# Reading a minibinder interface on an antibiotic biosynthesis monooxygenase

A leucine lies on a helix of the target, an antibiotic biosynthesis monooxygenase from Actinomycetes, with an aspartate one turn away and an arginine next door. It sums up the site, a nonpolar patch with charges at its rim.

Target sequence: MNIVVPEGSGPVGICGFARPRPERAEELERLLLSFVEPTRAEPGAWQYQVHRAAADPTTLVFYELWRSGDDLLRHLARPDLVRFQETRMEYLREDLEIHWLTPLTAETPARGPRQDA

Starting binder, 74 residues: GSSGFRISREDMREFRRAYDELREAGASEEDRREFREAFERVKAGDSEAGFAASVVFQLHLREARRRRRRRRRR

Here is the predicted structure of the unmutated complex.
Amino acid sequence: MNIVVPEGSGPVGICGFARPRPERAEELERLLLSFVEPTRAEPGAWQYQVHRAAADPTTLVFYELWRSGDDLLRHLARPDLVRFQETRMEYLREDLEIHWLTPLTAETPARGPRQDA
Amino acid sequence: GSSGFRISREDMREFRRAYDELREAGASEEDRREFREAFERVKAGDSEAGFAASVVFQLHLREARRRRRRRRRR
Repeated sequence: MNIVVPEGSGPVGICGFARPRPERAEELERLLLSFVEPTRAEPGAWQYQVHRAAADPTTLVFYELWRSGDDLLRHLARPDLVRFQETRMEYLREDLEIHWLTPLTAETPARGPRQDA
Repeated sequence: GSSGFRISREDMREFRRAYDELREAGASEEDRREFREAFERVKAGDSEAGFAASVVFQLHLREARRRRRRRRRR
């Protein structure tokens, strides 16, 4: 239902699964991909990656790593994210599956290709 | 729609607790007003405000709890 970010001051990881209605799958993929570049520019967005599940390519899998729960919540407050979350079930055949992660290797990854604009 | 747009009794208790914590932690009038306005939209059944209110609620609650912990240690 509503996303509730774990308490604590440290980094927060997410492994998420989005399972679209078949007739909306391409549309949802485009929408979610449109979040990637703006999200990577946000404060505390250490990683933000979207994948297709190999065994079921209509399923989209998110890996996210945030410097803090506050940074994640500020991201979720963006109007485009709010609109998606409020309308998500129009796209999904079942609600988002969210698994909260505590990074064991919590440091920000070294600068990668995503830093080249 | 009913799902994700309704405010529960638990949400009401969490709002009241968080608002009290914000006040006790010294949150600005602007922060308290923003929090209250988001909650009022949720109560009115504004579907777009339901998720936004949850996010705003969590941000303020986390800050209030950090301020309270700092005061207890100092």

That leucine is the target's Leu73. The binder's third helix covers it with Val55, Gln58 and Leu59, while reaching toward the target's N-terminal loop and Glu86.

Each step mutates the working design, the best binder so far. All structures and outcomes are computed predictions, and none has been checked by experiment.

## Step 1: leucine in place of both Phe51 and Ser54

The two leucines are predicted to weaken binding. Originally, Phe51 rests against the target's Ile3, Leu76, Val82, Gln85 and Glu86, and Ser54 against the target's Asn2. The variant has no reliable placement, so neither mutation can be singled out.

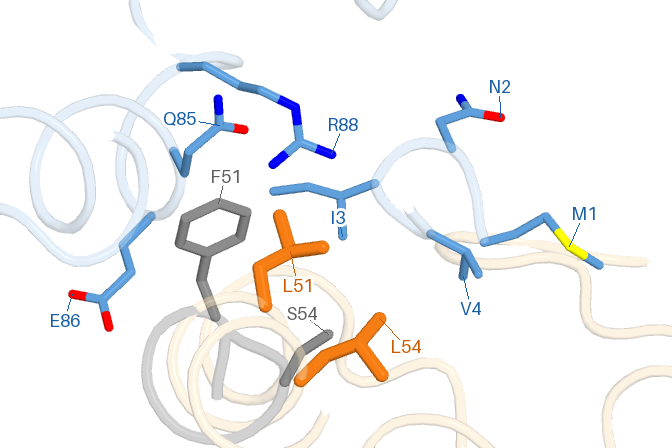
Leucine in place of Phe51 and Ser54 near the target's Asn2, Ile3 and Glu86, with old side chains gray, new ones orange and target residues blue. Here and below, any dashes link polar atoms that lie close in one sampled model; the description keeps to bonds found in a majority of the models.

## Step 2: glutamate in place of Ala49, alanine in place of Val55

This pair comes out behind in the prediction, with an uncertain pose. Ala49 has no steady contact, but Val55 covers the target's Leu73, Leu76 and Ala77. Alanine may leave that nonpolar patch underfilled.

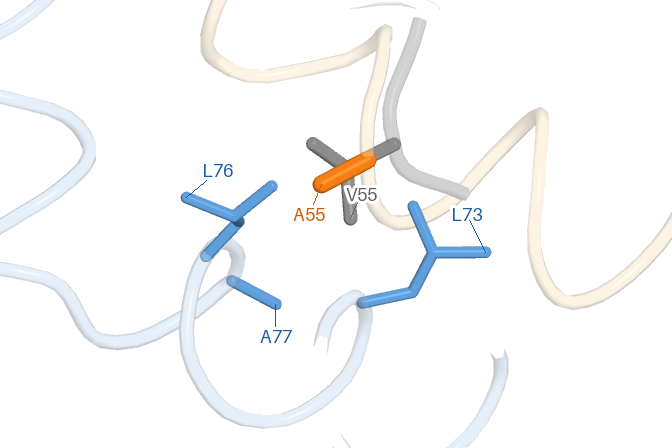
Alanine in place of Val55, beside the target's Leu73, Leu76 and Ala77.

## Step 3: tryptophan in place of Phe51, valine in place of Arg65

These mutations are predicted to destabilize the complex greatly, and no dependable pose emerges. Tryptophan may crowd the space Phe51 fills, while valine cannot reproduce Arg65's salt bridge to the target's Glu7.

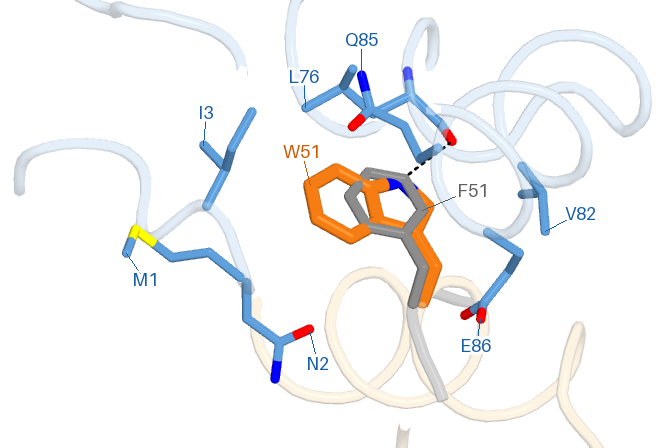
Tryptophan in place of Phe51, near the target's Ile3, Leu76 and Val82.

## Step 4: aspartate in place of Phe5, arginine in place of Phe51, tryptophan in place of Gln58, asparagine in place of Arg66

The variant falls far behind in the prediction and cannot be placed with confidence. Phe5 only grazes the target, but Gln58 hydrogen-bonds to the backbone of the target's Ile3 and Val5, and Arg66 pairs with the target's Asp70. Replacing both, while putting a charge at position 51, plausibly disrupts several anchors.

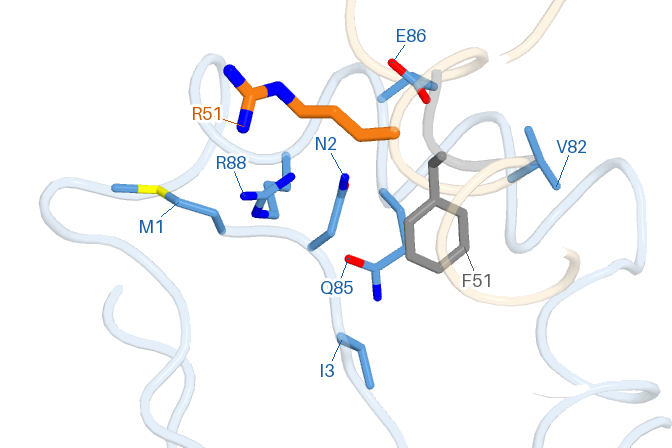
Arginine in place of Phe51, overlaid on the earlier pose near the target's Ile3, Val82 and Glu86.

## Step 5: leucine in place of Ala52

Leucine here is predicted to strengthen binding and enters the working design. Alanine touches the target's Val82, whereas leucine reaches the target's Ala77, probably burying more nonpolar surface. The binder's Glu48 also settles against the target's Arg83.

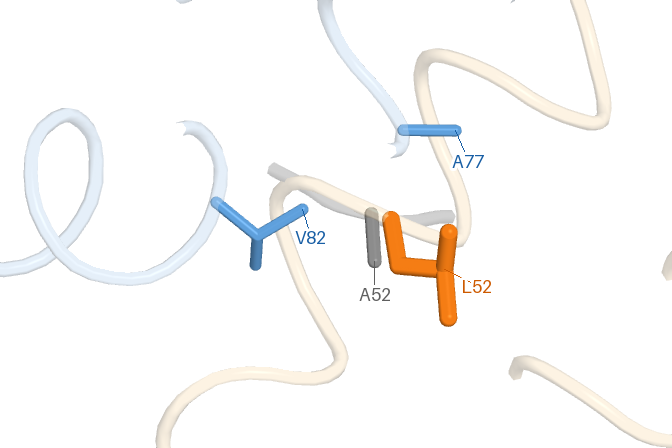
Leucine in place of Ala52, with the target's Ala77 and Val82.

## Step 6: histidine in place of Ser54, leucine in place of Val56

Together these are predicted to stabilize the complex, and both stay. Histidine keeps serine's contact with the target's Asn2 and adds packing and a backbone hydrogen bond at the target's Ile3. Position 56 has no steady contact either way, making histidine the likelier contributor.

Elsewhere, the binder's Glu63 pairs with the target's Arg74 but approaches its Asp70, and the binder's Arg65 loses its salt bridge.

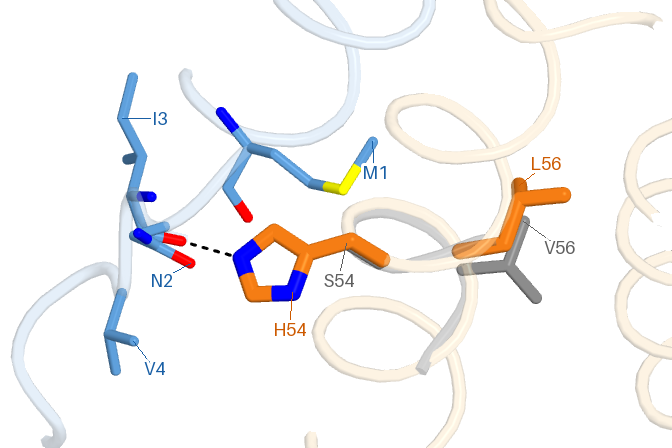
Histidine in place of Ser54 and leucine in place of Val56, with the target's Asn2 and Ile3.

## Step 7: tyrosine in place of Glu48 and Glu63, valine in place of His54 and Gln58

This set is predicted to weaken binding sharply and leaves the pose unresolved. Tyrosines cannot replace the glutamates' salt bridges to the target's Arg83 and Arg74. Nor can valine side chains hydrogen-bond to the target's loop as His54 and Gln58 do. Any of these losses could matter.

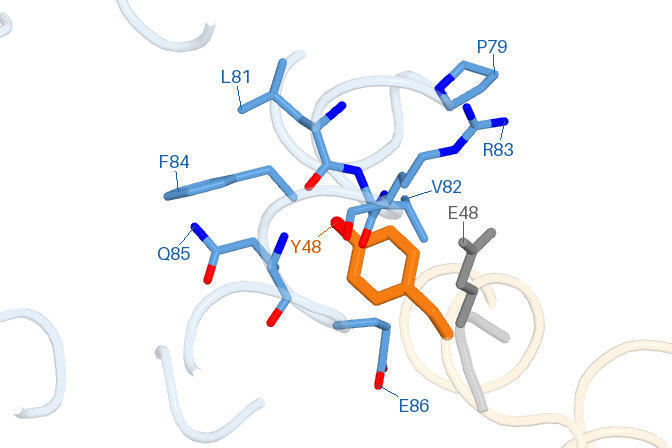
Tyrosine in place of Glu48, overlaid on the earlier pose near the target's Arg83 and Glu86.

## Step 8: tyrosine in place of Phe51, phenylalanine in place of His54

The aromatic pair comes out behind in the prediction. Tyrosine still meets the target's Val82, Gln85 and Glu86, but loses its Ile3 and Leu76 contacts and the backbone hydrogen bond to Glu86. Phenylalanine lies along the target's Asn2, Ile3 and Val4 without histidine's hydrogen bond, which extra packing may not repay.

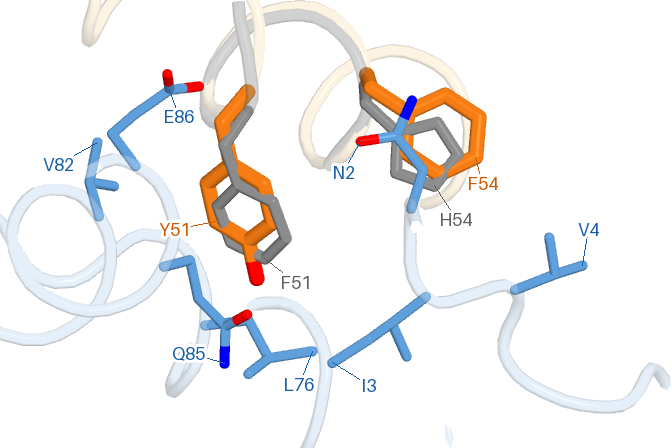
Tyrosine in place of Phe51 and phenylalanine in place of His54, near the target's Ile3, Val4 and Val82.

## Step 9: proline in place of Ser3, glutamate in place of Met12, valine in place of Gly50, isoleucine in place of Phe51

The combination comes out ahead in the prediction, and all four carry forward. Of the new residues, only Ile51 steadily touches the target, at its Val82, Gln85 and Glu86. It sheds the same contacts as tyrosine, so those appear dispensable.

The gain may come from new hydrogen bonds between the binder's Ser2 and Ser47 and the target's Glu86, although the binder's Glu48 now sits near that like charge.

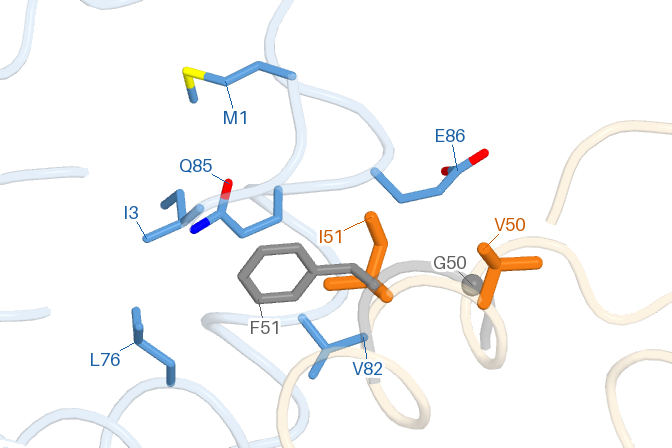
Isoleucine in place of Phe51 and valine in place of Gly50, near the target's Val82, Gln85 and Glu86.

## Step 10: arginine in place of Ser2, isoleucine in place of Leu61

This pair is predicted to strengthen binding and is kept. Arg2 only brushes the target's Glu86, whose hydrogen bond passes from serine to the backbone of the binder's Gly1. Position 61 still makes no steady contact.

The binder's Arg62 leaves the target's Gly8, Gly69 and Asp70 for its Val5 backbone and Glu7. These trades do not clearly explain the gain.

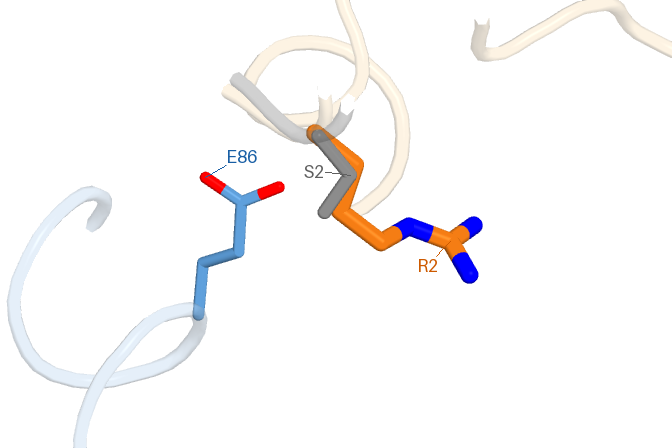
Arginine in place of Ser2, with the target's Glu86.

## Step 11: lysine in place of Arg62

Lysine is predicted to destabilize the complex. Arginine hydrogen-bonds to the target's Val5 backbone and leans on its Glu7, whereas lysine merely skims the area. Since the charge is unchanged, arginine's reach and multiple hydrogen-bond donors probably matter.

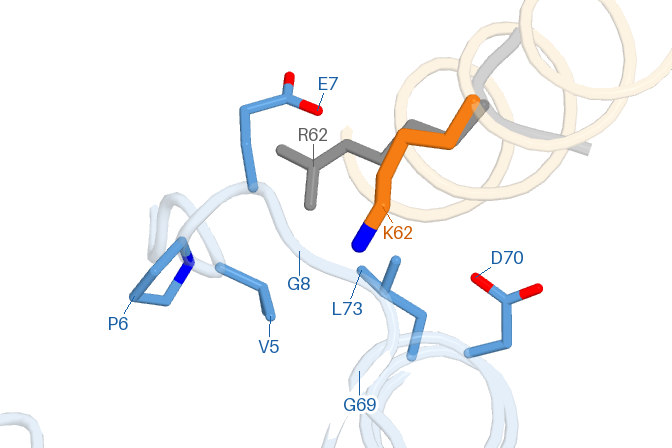
Lysine in place of Arg62, near the target's Val5, Glu7 and Asp70.

## Step 12: glutamine in place of Glu63

Glutamine comes out ahead in the prediction and joins the working design. Glutamate holds a negative charge near the target's Asp70, while the neutral amide hydrogen-bonds to it, apparently turning repulsion into attraction. The binder's Glu34 also gains a salt bridge to the target's Arg74.

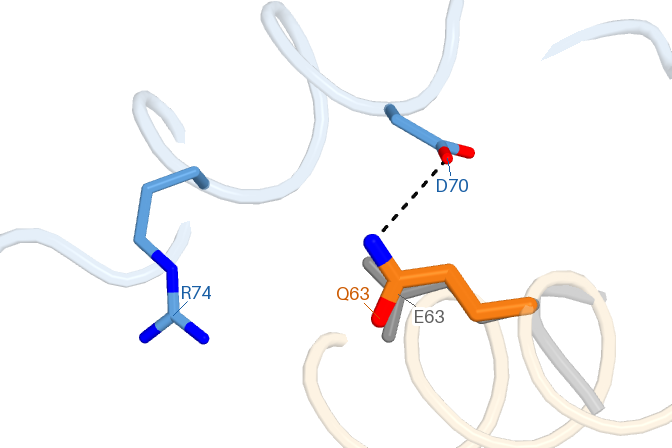
Glutamine in place of Glu63, with the target's Asp70 and Arg74.

## Step 13: aspartate in place of Glu48, methionine in place of Ile51, isoleucine in place of Leu52, glutamine in place of Arg62

These four are predicted to weaken binding greatly, with no trustworthy pose. Shorter side chains at 48 and 62 may fall short of the target's Arg83 and Val5. Reshaping 51 and 52 may also disturb their packing around the target's Val82.

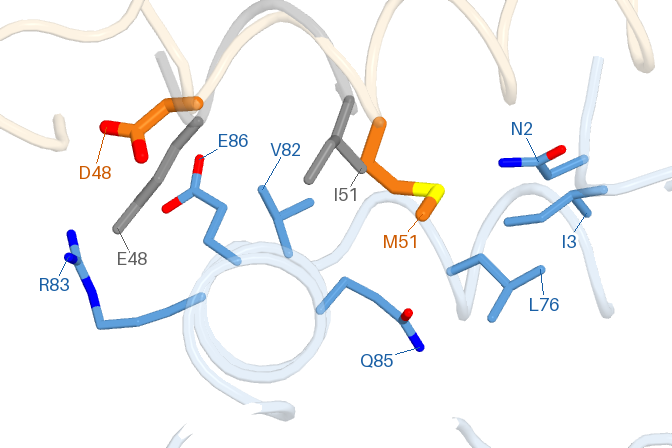
Methionine in place of Ile51 and aspartate in place of Glu48, near the target's Val82, Arg83 and Glu86.

## Step 14: proline in place of Leu56, serine in place of Arg62

The prediction puts this variant far behind and leaves its placement uncertain. Leu56 hardly meets the target, but proline may distort the main binding helix. Serine is probably too short for Arg62's bond to the target's Val5.

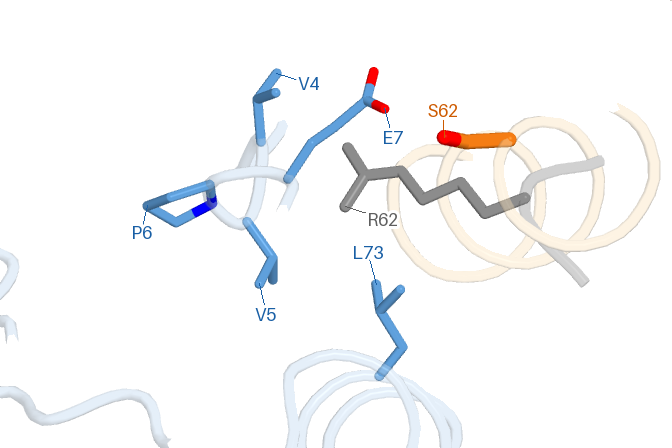
Serine in place of Arg62, overlaid on the earlier pose near the target's Val5 and Glu7.

## Step 15: asparagine in place of Gly1, tryptophan in place of Arg2, serine in place of Glu34, valine in place of Leu52

This set is predicted to destabilize the complex severely. The binder's N-terminus releases the target's Glu86, serine loses the bridge to the target's Arg74, and valine retains the target's Val82 but not its Ala77. The binder's Gln63 also loses its hydrogen bond. New contacts from the binder's Glu48 and Arg62 apparently cannot compensate.

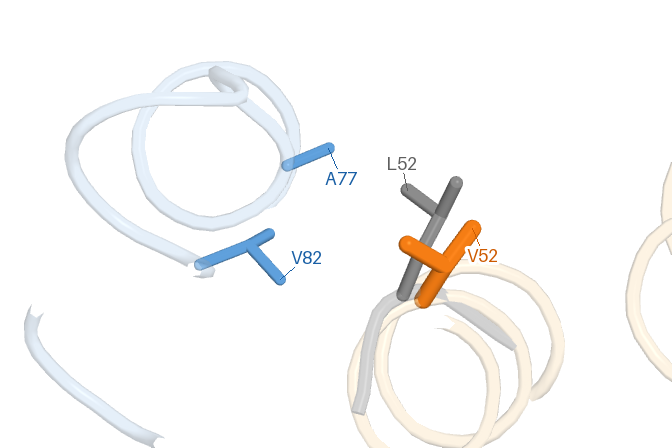
Valine in place of Leu52, with the target's Ala77 and Val82.

## Step 16: tyrosine in place of Glu34, leucine in place of His54, methionine in place of Arg62, asparagine in place of Arg66

The variant comes out far behind in the prediction. The mutations remove polar links to the target's Arg74, Ile3, Val5 and Asp70, respectively, and the binder's Gly1 and Gln63 lose their hydrogen bonds too. Methionine settles against the target's Gly69, Asp70 and Leu73, and the binder's Arg65 regains its salt bridge, but the losses seem to dominate.

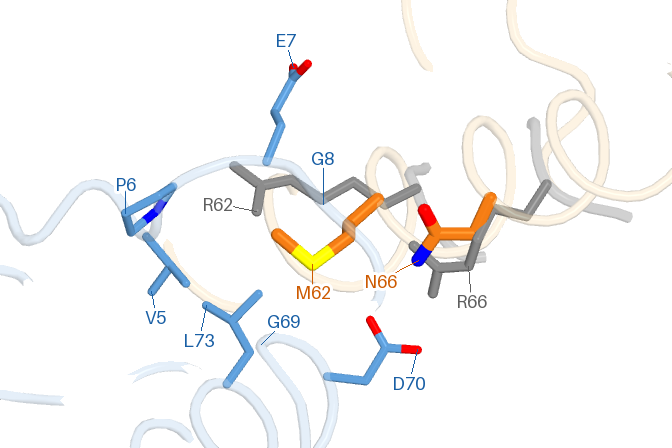
Methionine in place of Arg62 and asparagine in place of Arg66, near the target's Val5, Asp70 and Leu73.

## The final design

The best design is the one from step 12, which also carries the mutations of steps 5, 6, 9 and 10. It comes out far ahead of the start in the prediction, with a confidently modelled interface.

Final sequence: GRPGFRISREDEREFRRAYDELREAGASEEDRREFREAFERVKAGDSEAVILAHVLFQLHIRQARRRRRRRRRR

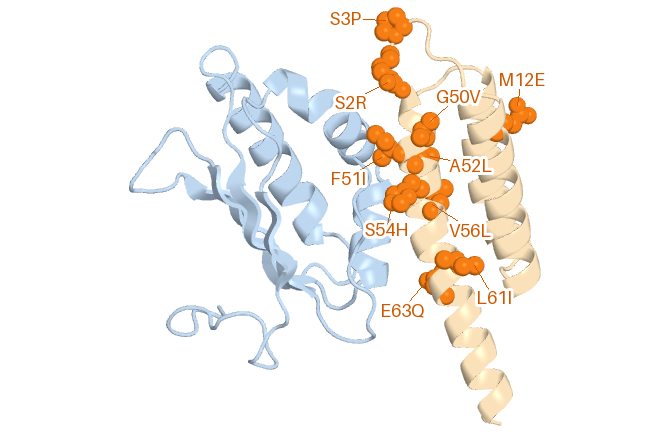
The final complex, with the target pale blue, the binder pale orange and side chains that differ from the start as orange spheres.

## What this target wants

The predictions favor a helix with an aliphatic center: the binder's Ile51, Leu52, Val55 and Leu59 cover the patch around the target's Leu73, Ala77 and Val82. Alongside it, they favor hydrogen-bond donors, with the binder's His54, Gln58 and Arg62 engaging the target's backbone at Ile3 and Val5.

At the rim, the favored design meets the target's Asp70 with Gln63 and Arg66, and the target's Arg74 and Arg83 with Glu34 and Glu48. The binder's Gly1 and Ser47 supply hydrogen bonds to the target's Glu86.

Single mutations support leucine over alanine at 52, arginine over lysine at 62 and glutamine over glutamate at 63. Combined mutations argue, less directly, against shrinking Val55, placing tryptophan or arginine at 51, making 54 or 58 nonpolar, and putting proline inside the binding helix.